A tryptophan set in a target strand, with a binder leucine resting against it, is the landmark of this site. The target is a bacterial transcription activator effector binding domain-containing protein from Eubacteriales, possibly a single domain of it, and the binder is a 65-residue minibinder.

Target sequence: MLKPYIVEKGVMRFVGRSAKMGGTKPTGEDIGSLFQNRSEIFEKVPNPVDDKFYGITINFCNSSKDSRQDYWLCKEVTCFWSGGETGKIERLKTDMETLVLPATRWLYIPTRYDDPFVRSLSPEEFKGDPSYLTPYVYGWGCLWLKENGYERQDYPIELEIYGLQDGYEKDNGGPGADLTLAIPLV

Starting binder: MLEVLKSEGTTVIARVDGVLVIMPIPRELGDNPEVLAEYDEEADTLRVRYEGRVVSEIPLSPRRR

All structures and effects here are computational predictions for the interface, not measurements.

At the start, the binder's third strand pairs with the target backbone at Thr98 and Val100, placing binder Leu20 on that tryptophan, Trp72. Each design mutates the parent sequence, meaning the best binder so far.

## Design 1

Problem: If built, would the I13L, L60Y, P62V variant outbind the parent sequence?

Solution: Probably not; it is predicted to fall far short. In the parent, binder Ile13 touches target Phe60, while loop residues Leu60 and Pro62 engage target Arg13. The variant finds no reliable binding arrangement, so no single mutation can be blamed.

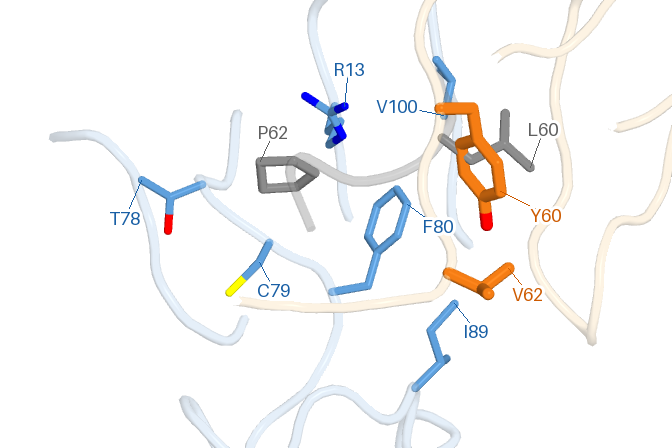
L60Y and P62V near target Arg13 and Cys79, with old side chains gray, new ones orange and target residues blue. These views use one predicted model apiece and draw its polar contacts as dashes; the text goes by what most predictions agree on, which may be fewer bonds.

## Design 2

Problem: What do K6E and V19T do to binding?

Solution: They enhance predicted binding, making this the parent sequence. In the binder's first strand, Lys6 only grazed the target; Glu6 lies against target Phe60 and Cys61 and hydrogen-bonds to the Cys61 backbone. Binder Thr19 keeps valine's branched shape and its packing on target Phe80 and Thr98, adding hydrogen bonds to Arg91 and Thr98. Either mutation could be responsible.

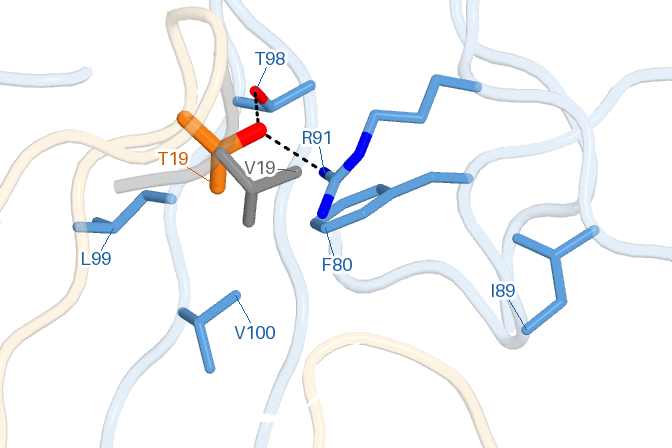
V19T beside target Phe80, Arg91 and Thr98.

## Design 3

Problem: Are E8K, V12F and M23V together a gain, a loss or a wash?

Solution: A predicted gain, and all three carry forward. Binder Lys8 touches target Cys61 as glutamate did, and strand positions 12 and 23 make no lasting contact before or after. The contacts leave this gain unexplained.

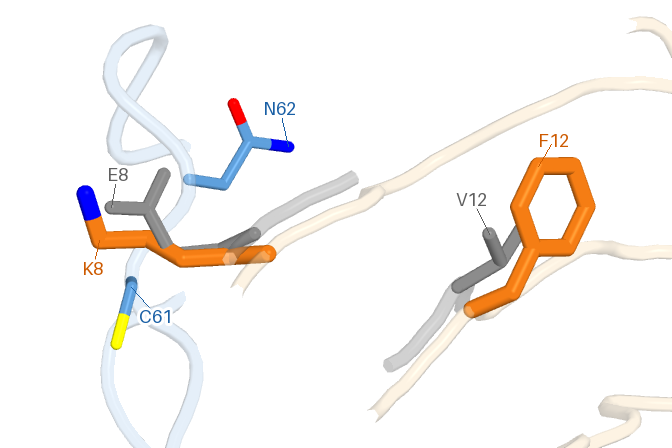
E8K and V12F, with target Cys61 and Asn62.

## Design 4

Problem: Which binds more strongly, the D17G, T19R, E41P variant or the parent sequence?

Solution: The parent, by a wide predicted margin. Binder Arg19 still reaches target Phe80 but loses Thr98, perhaps being too long for threonine's niche. In the binder's loops, Pro41 forfeits glutamate's salt bridge to target Lys88, and Gly17 gives up a faint touch on target Arg91.

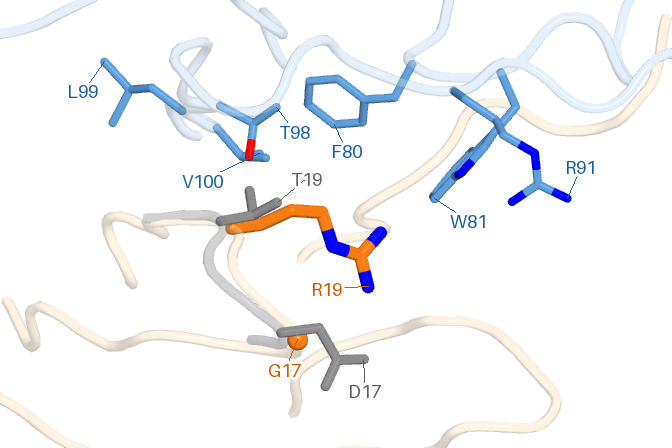
T19R and D17G near target Phe80, Arg91 and Thr98.

## Design 5

Problem: Would V21I, L60P and P62R improve on the parent sequence?

Solution: Probably not; modelled binding is far weaker. Binder Ile21 retains target Val100, and Pro60 retains the backbone bond to target Arg13. Binder Arg62, however, trades proline's packing on target Arg13 and Cys79 for Phe80, and binder Tyr39 and Asp44 release target Arg91. A rearranged loop may be the cost.

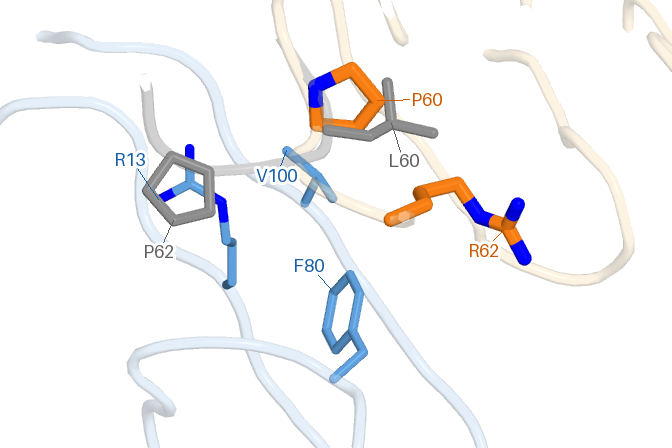
P62R and L60P near target Arg13, Phe80 and Val100, with the old binder overlaid on the new pose.

## Design 6

Problem: How do E6I, K8M and I13T affect binding?

Solution: They impair predicted binding. Binder Thr13 still meets target Phe60, but Ile6 and Met8 lose their predecessors' hold on target Cys61. Isoleucine's side chain cannot replace glutamate's hydrogen bond, which may help anchor the first strand.

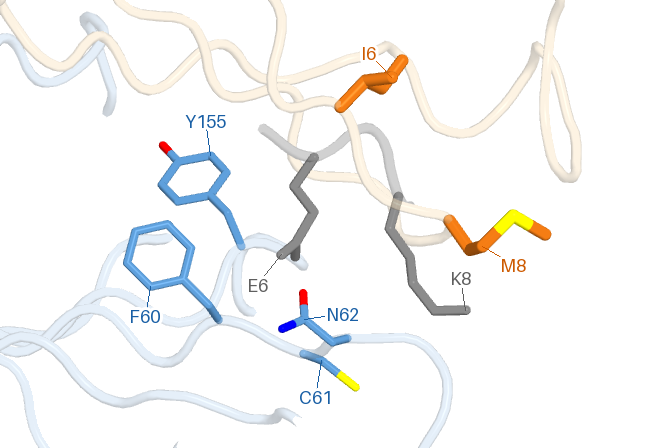
E6I and K8M beside target Phe60 and Cys61.

## Design 7

Problem: Gain, loss or wash for T19H, Y39Q and D44I?

Solution: A large predicted loss. The parent's Thr19 hydrogen-bonds to target Thr98, while its strand residues Tyr39 and Asp44 bond to target Arg91. With all three replaced, no dependable pose emerges, plausibly because neighboring polar contacts are disturbed at once.

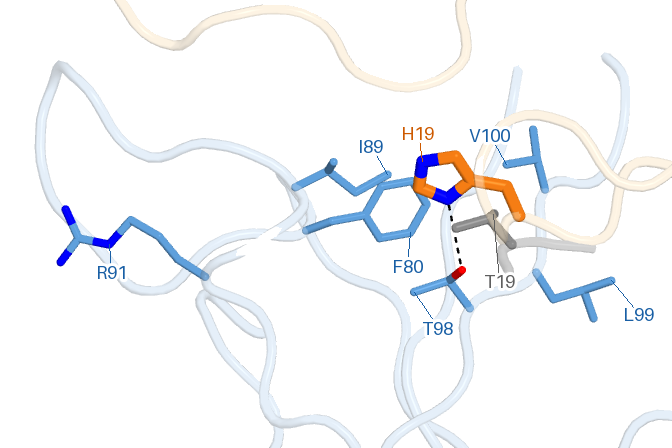
T19H near target Phe80, Arg91 and Thr98.

## Design 8

Problem: How does the V16Y, R27K, P59F variant rank against the parent sequence?

Solution: The parent is predicted to bind more strongly. Binder Lys27 keeps arginine's charge but loses its salt bridges to target Glu151 and Asp154. Binder Tyr16 loses a marginal touch on target Arg91, and Phe59 preserves the backbone bond to target Arg13. Neither new ring finds steady packing, though the cause remains uncertain.

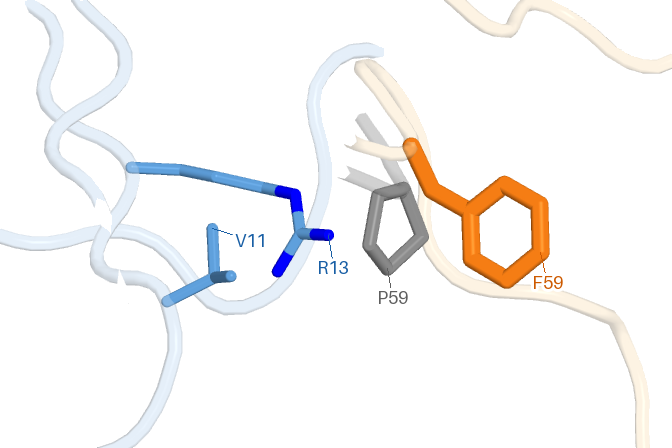
P59F beside target Val11 and Arg13.

## Design 9

Problem: Would a binder with I13A and L20I beat the parent sequence?

Solution: Probably not; it is expected to fall short. Binder Ile20 preserves the strand pairing and leucine's contacts with target Trp72 and Leu99. Binder Ala13 hardly reaches target Phe60, and binder Glu6 and Lys8 lose their packing on target Cys61. Alanine may be too small to support this region.

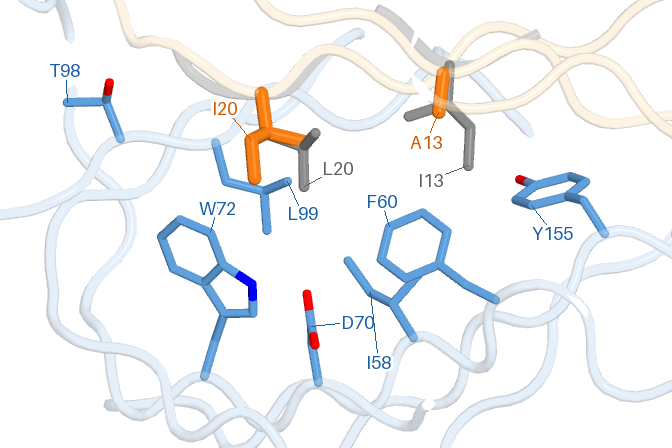
L20I and I13A near target Trp72, Leu99 and Phe60.

## Design 10

Problem: What effect do R27K and L60E have on binding?

Solution: They weaken it in the model. Binder Lys27 again misses target Glu151 and Asp154. Binder Glu60 keeps the backbone bond to target Arg13 and adds a salt bridge to Arg91, but binder Tyr39 loses its own bond to Arg91. The new charge pair may simply displace an existing interaction.

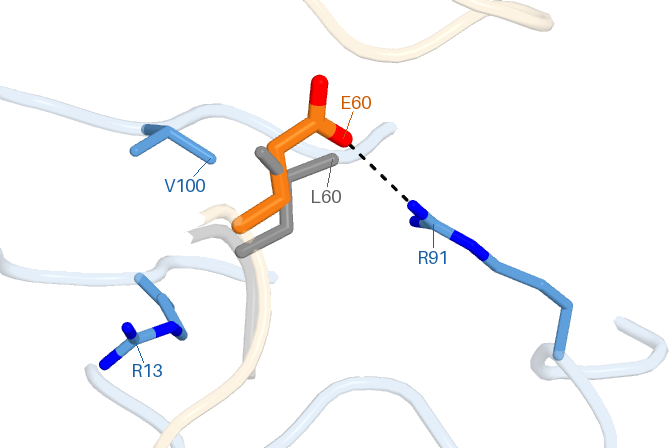
L60E with target Arg13, Arg91 and Val100.

## Design 11

Problem: Do I58E and S61D amount to a gain, a loss or a wash?

Solution: A predicted loss. The binder's Ile58, in its last strand, covers target Val11, Val100 and Pro102; Glu58 keeps only Val11 and forms a salt bridge with target Arg13. Binder Asp61 exchanges serine's backbone bond to that arginine for contacts with target Cys79, Phe80 and Trp81. The new polar bonds apparently cannot repay the lost hydrophobic packing.

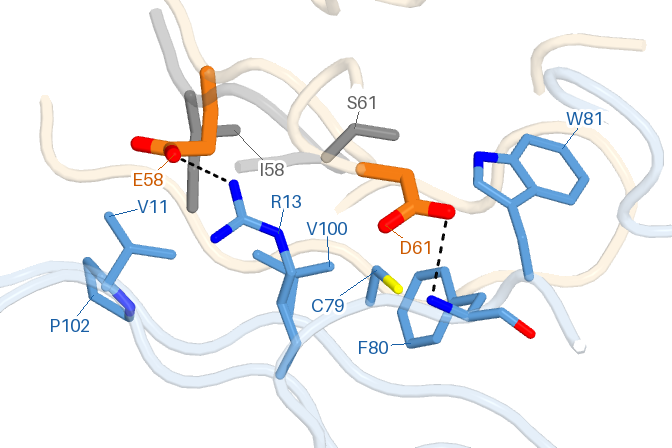
S61D and I58E near target Arg13, Trp81 and Val100.

## Design 12

Problem: Which binds more tightly, the parent sequence or its D17N, G30A, V48L variant?

Solution: The variant is predicted to be stronger and becomes the parent sequence. None of the new residues steadily touches the target; of the old ones, only Asp17 brushed target Arg91. Elsewhere, binder Thr10 and Thr11 gain hydrogen bonds to target Asp154, while binder Arg27 releases Asp154 and binder Tyr39 releases Arg91. The benefit seems indirect, perhaps through the binder's fold.

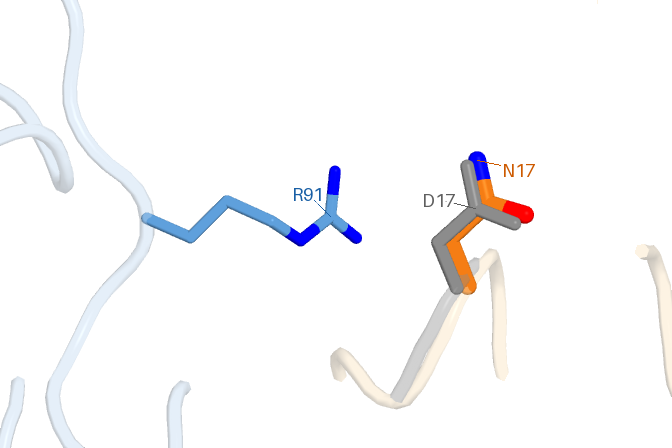
D17N near target Arg91.

## Design 13

Problem: If made, would the E6R, T19R, S61P variant surpass the parent sequence?

Solution: Probably not; predicted binding is much weaker, and the binder shifts position. Binder Arg6 gains a salt bridge to target Asp154, and Pro61 moves from target Arg13 and Trp81 to Phe80, Thr98 and Val100. Binder Arg19 loses all of threonine's contacts, and neighboring Leu20 unpairs from target Thr98, suggesting that the central strand is being pried loose.

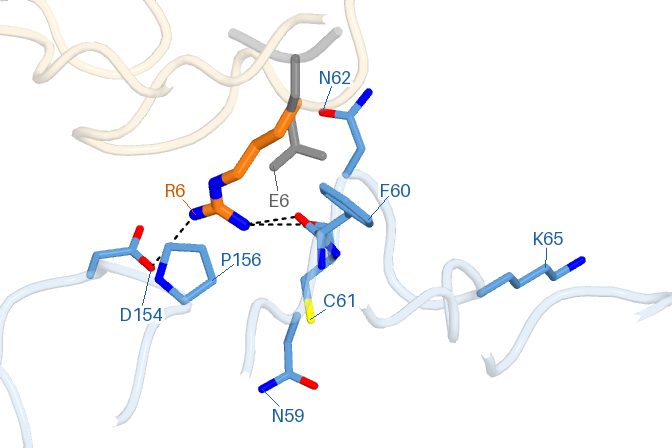
E6R near target Phe60, Cys61 and Asp154.

## Design 14

Problem: What happens to binding with T19Q, L20M and I58M?

Solution: It drops sharply in the prediction. Both methionines keep their predecessors' partners. Binder Gln19 still hydrogen-bonds to target Thr98 but no longer packs against it, Phe80 or Leu99. A hydrogen bond here seems insufficient without a compact fit, although the flexible methionines may also contribute.

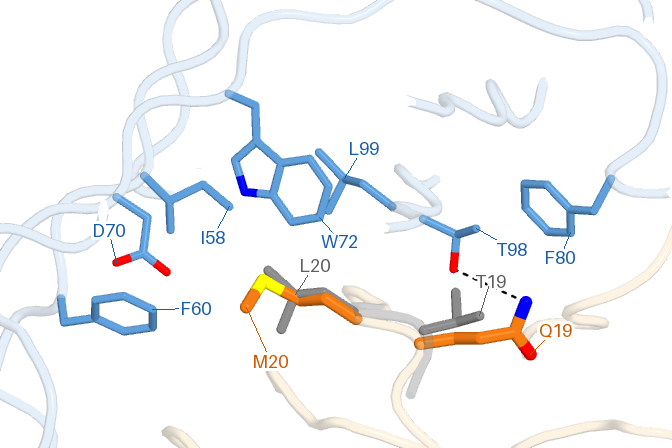
L20M and T19Q near target Trp72, Phe80 and Thr98.

## Design 15

Problem: Gain, loss or wash with E6K, I13R and R15K?

Solution: A computed loss. Returning binder position 6 to lysine removes glutamate's contacts with target Phe60, Cys61 and Asn62. Binder Arg13 stays on Phe60 and adds a bond to the target Asn59 backbone, while Lys15 loses a slight touch on target Asp66. The result again suggests that glutamate suits position 6.

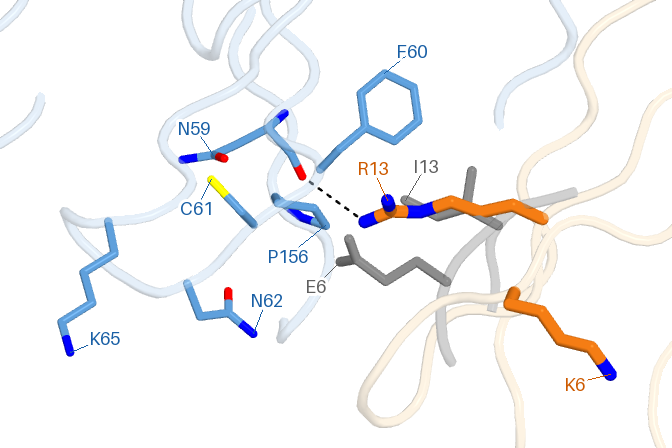
E6K and I13R near target Asn59, Phe60 and Cys61.

## Design 16

Problem: Where does the L5W, I13W, R27H variant rank relative to the parent sequence?

Solution: Below it in predicted strength. Binder Trp5 loses leucine's packing and backbone bond with target Lys65, and His27 loses the salt bridge to target Glu151. Binder Trp13 still touches target Phe60, but binder Glu6 leaves Phe60 and Cys61. The bulky rings may crowd the first strand away.

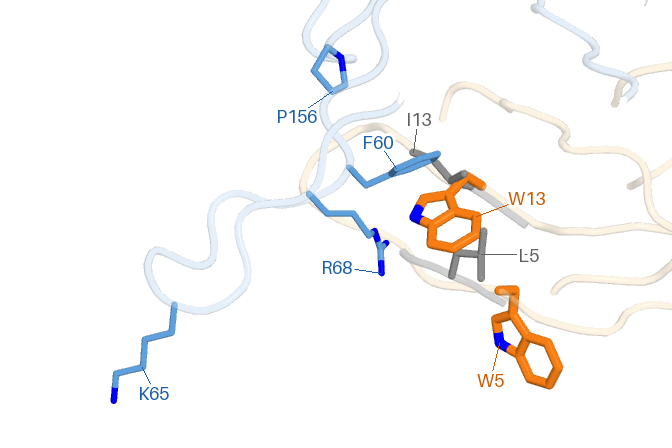
I13W and L5W near target Phe60 and Lys65.

## Design 17

Problem: Would T10A and I22F give a stronger binder than the parent sequence?

Solution: Probably not; the model has it weaker. Binder loop residue Ala10 keeps the backbone bond to target Asp154 but lacks threonine's bonding hydroxyl. On the central strand, Phe22 retains isoleucine's partners and adds target Leu99 and Tyr155, yet binder Pro24 loses Tyr155. Either the missing hydroxyl or an overfilled pocket could be responsible.

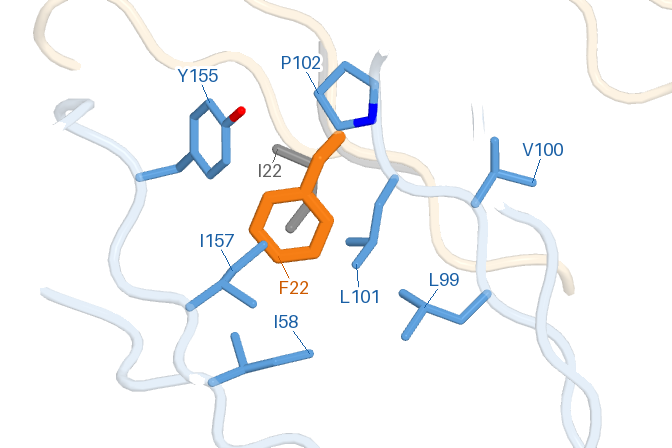
I22F among target Ile58, Leu99, Leu101, Tyr155 and Ile157.

## Design 18

Problem: How do V4T and R27A change binding?

Solution: They leave predicted binding about the same, and the parent sequence stays. Binder Thr4 grazes target Lys65, where valine had no steady contact, and Ala27 abandons the salt bridge to target Glu151. That bridge appears dispensable, which cautions against blaming position 27 alone for earlier losses.

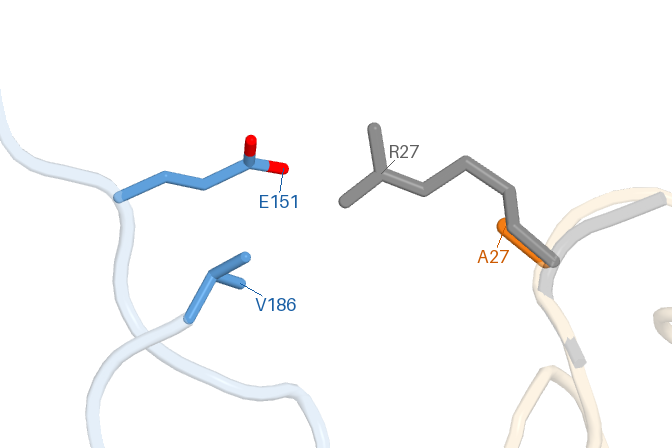
R27A near target Glu151 and Val186.

## What the target wants

The best binder is design 12, carrying K6E, E8K, V12F, D17N, V19T, M23V, G30A and V48L. It has a confidently modelled interface and is predicted to bind far better than the start.

Final binder: MLEVLESKGTTFIARVNGTLVIVPIPRELADNPEVLAEYDEEADTLRLRYEGRVVSEIPLSPRRR

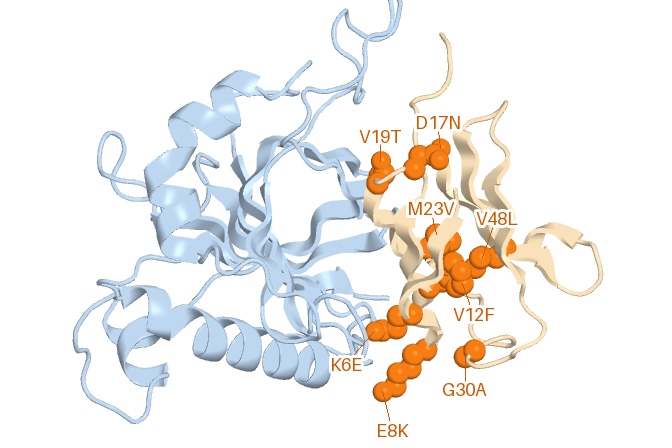
The final complex, with the target pale blue, the binder pale orange and side chains that differ from the start as orange spheres.

The predictions favor a central strand paired with target Thr98 and Val100, bearing medium-sized aliphatic side chains. Binder Leu20 meets target Trp72 and Leu99, and binder Ile22 fits among target Ile58, Leu101, Pro102 and Ile157. Binder position 19 appears to need a small, branched residue such as threonine; every design with arginine, histidine or glutamine there fares far worse.

Around this core, the models favor binder Glu6 and Ile13 at the target's Phe60 loop, and binder Thr10 and Thr11 bonding to target Asp154. They also favor binder Ile58 on the hydrophobic patch around target Val100, followed by a loop offering its backbone to target Arg13.

These preferences are inferred from mutations made in groups. With that caution, the predictions argue against long side chains at binder position 19, bulky rings at 5, 13 and 22, and trading hydrophobic packing for a new salt bridge.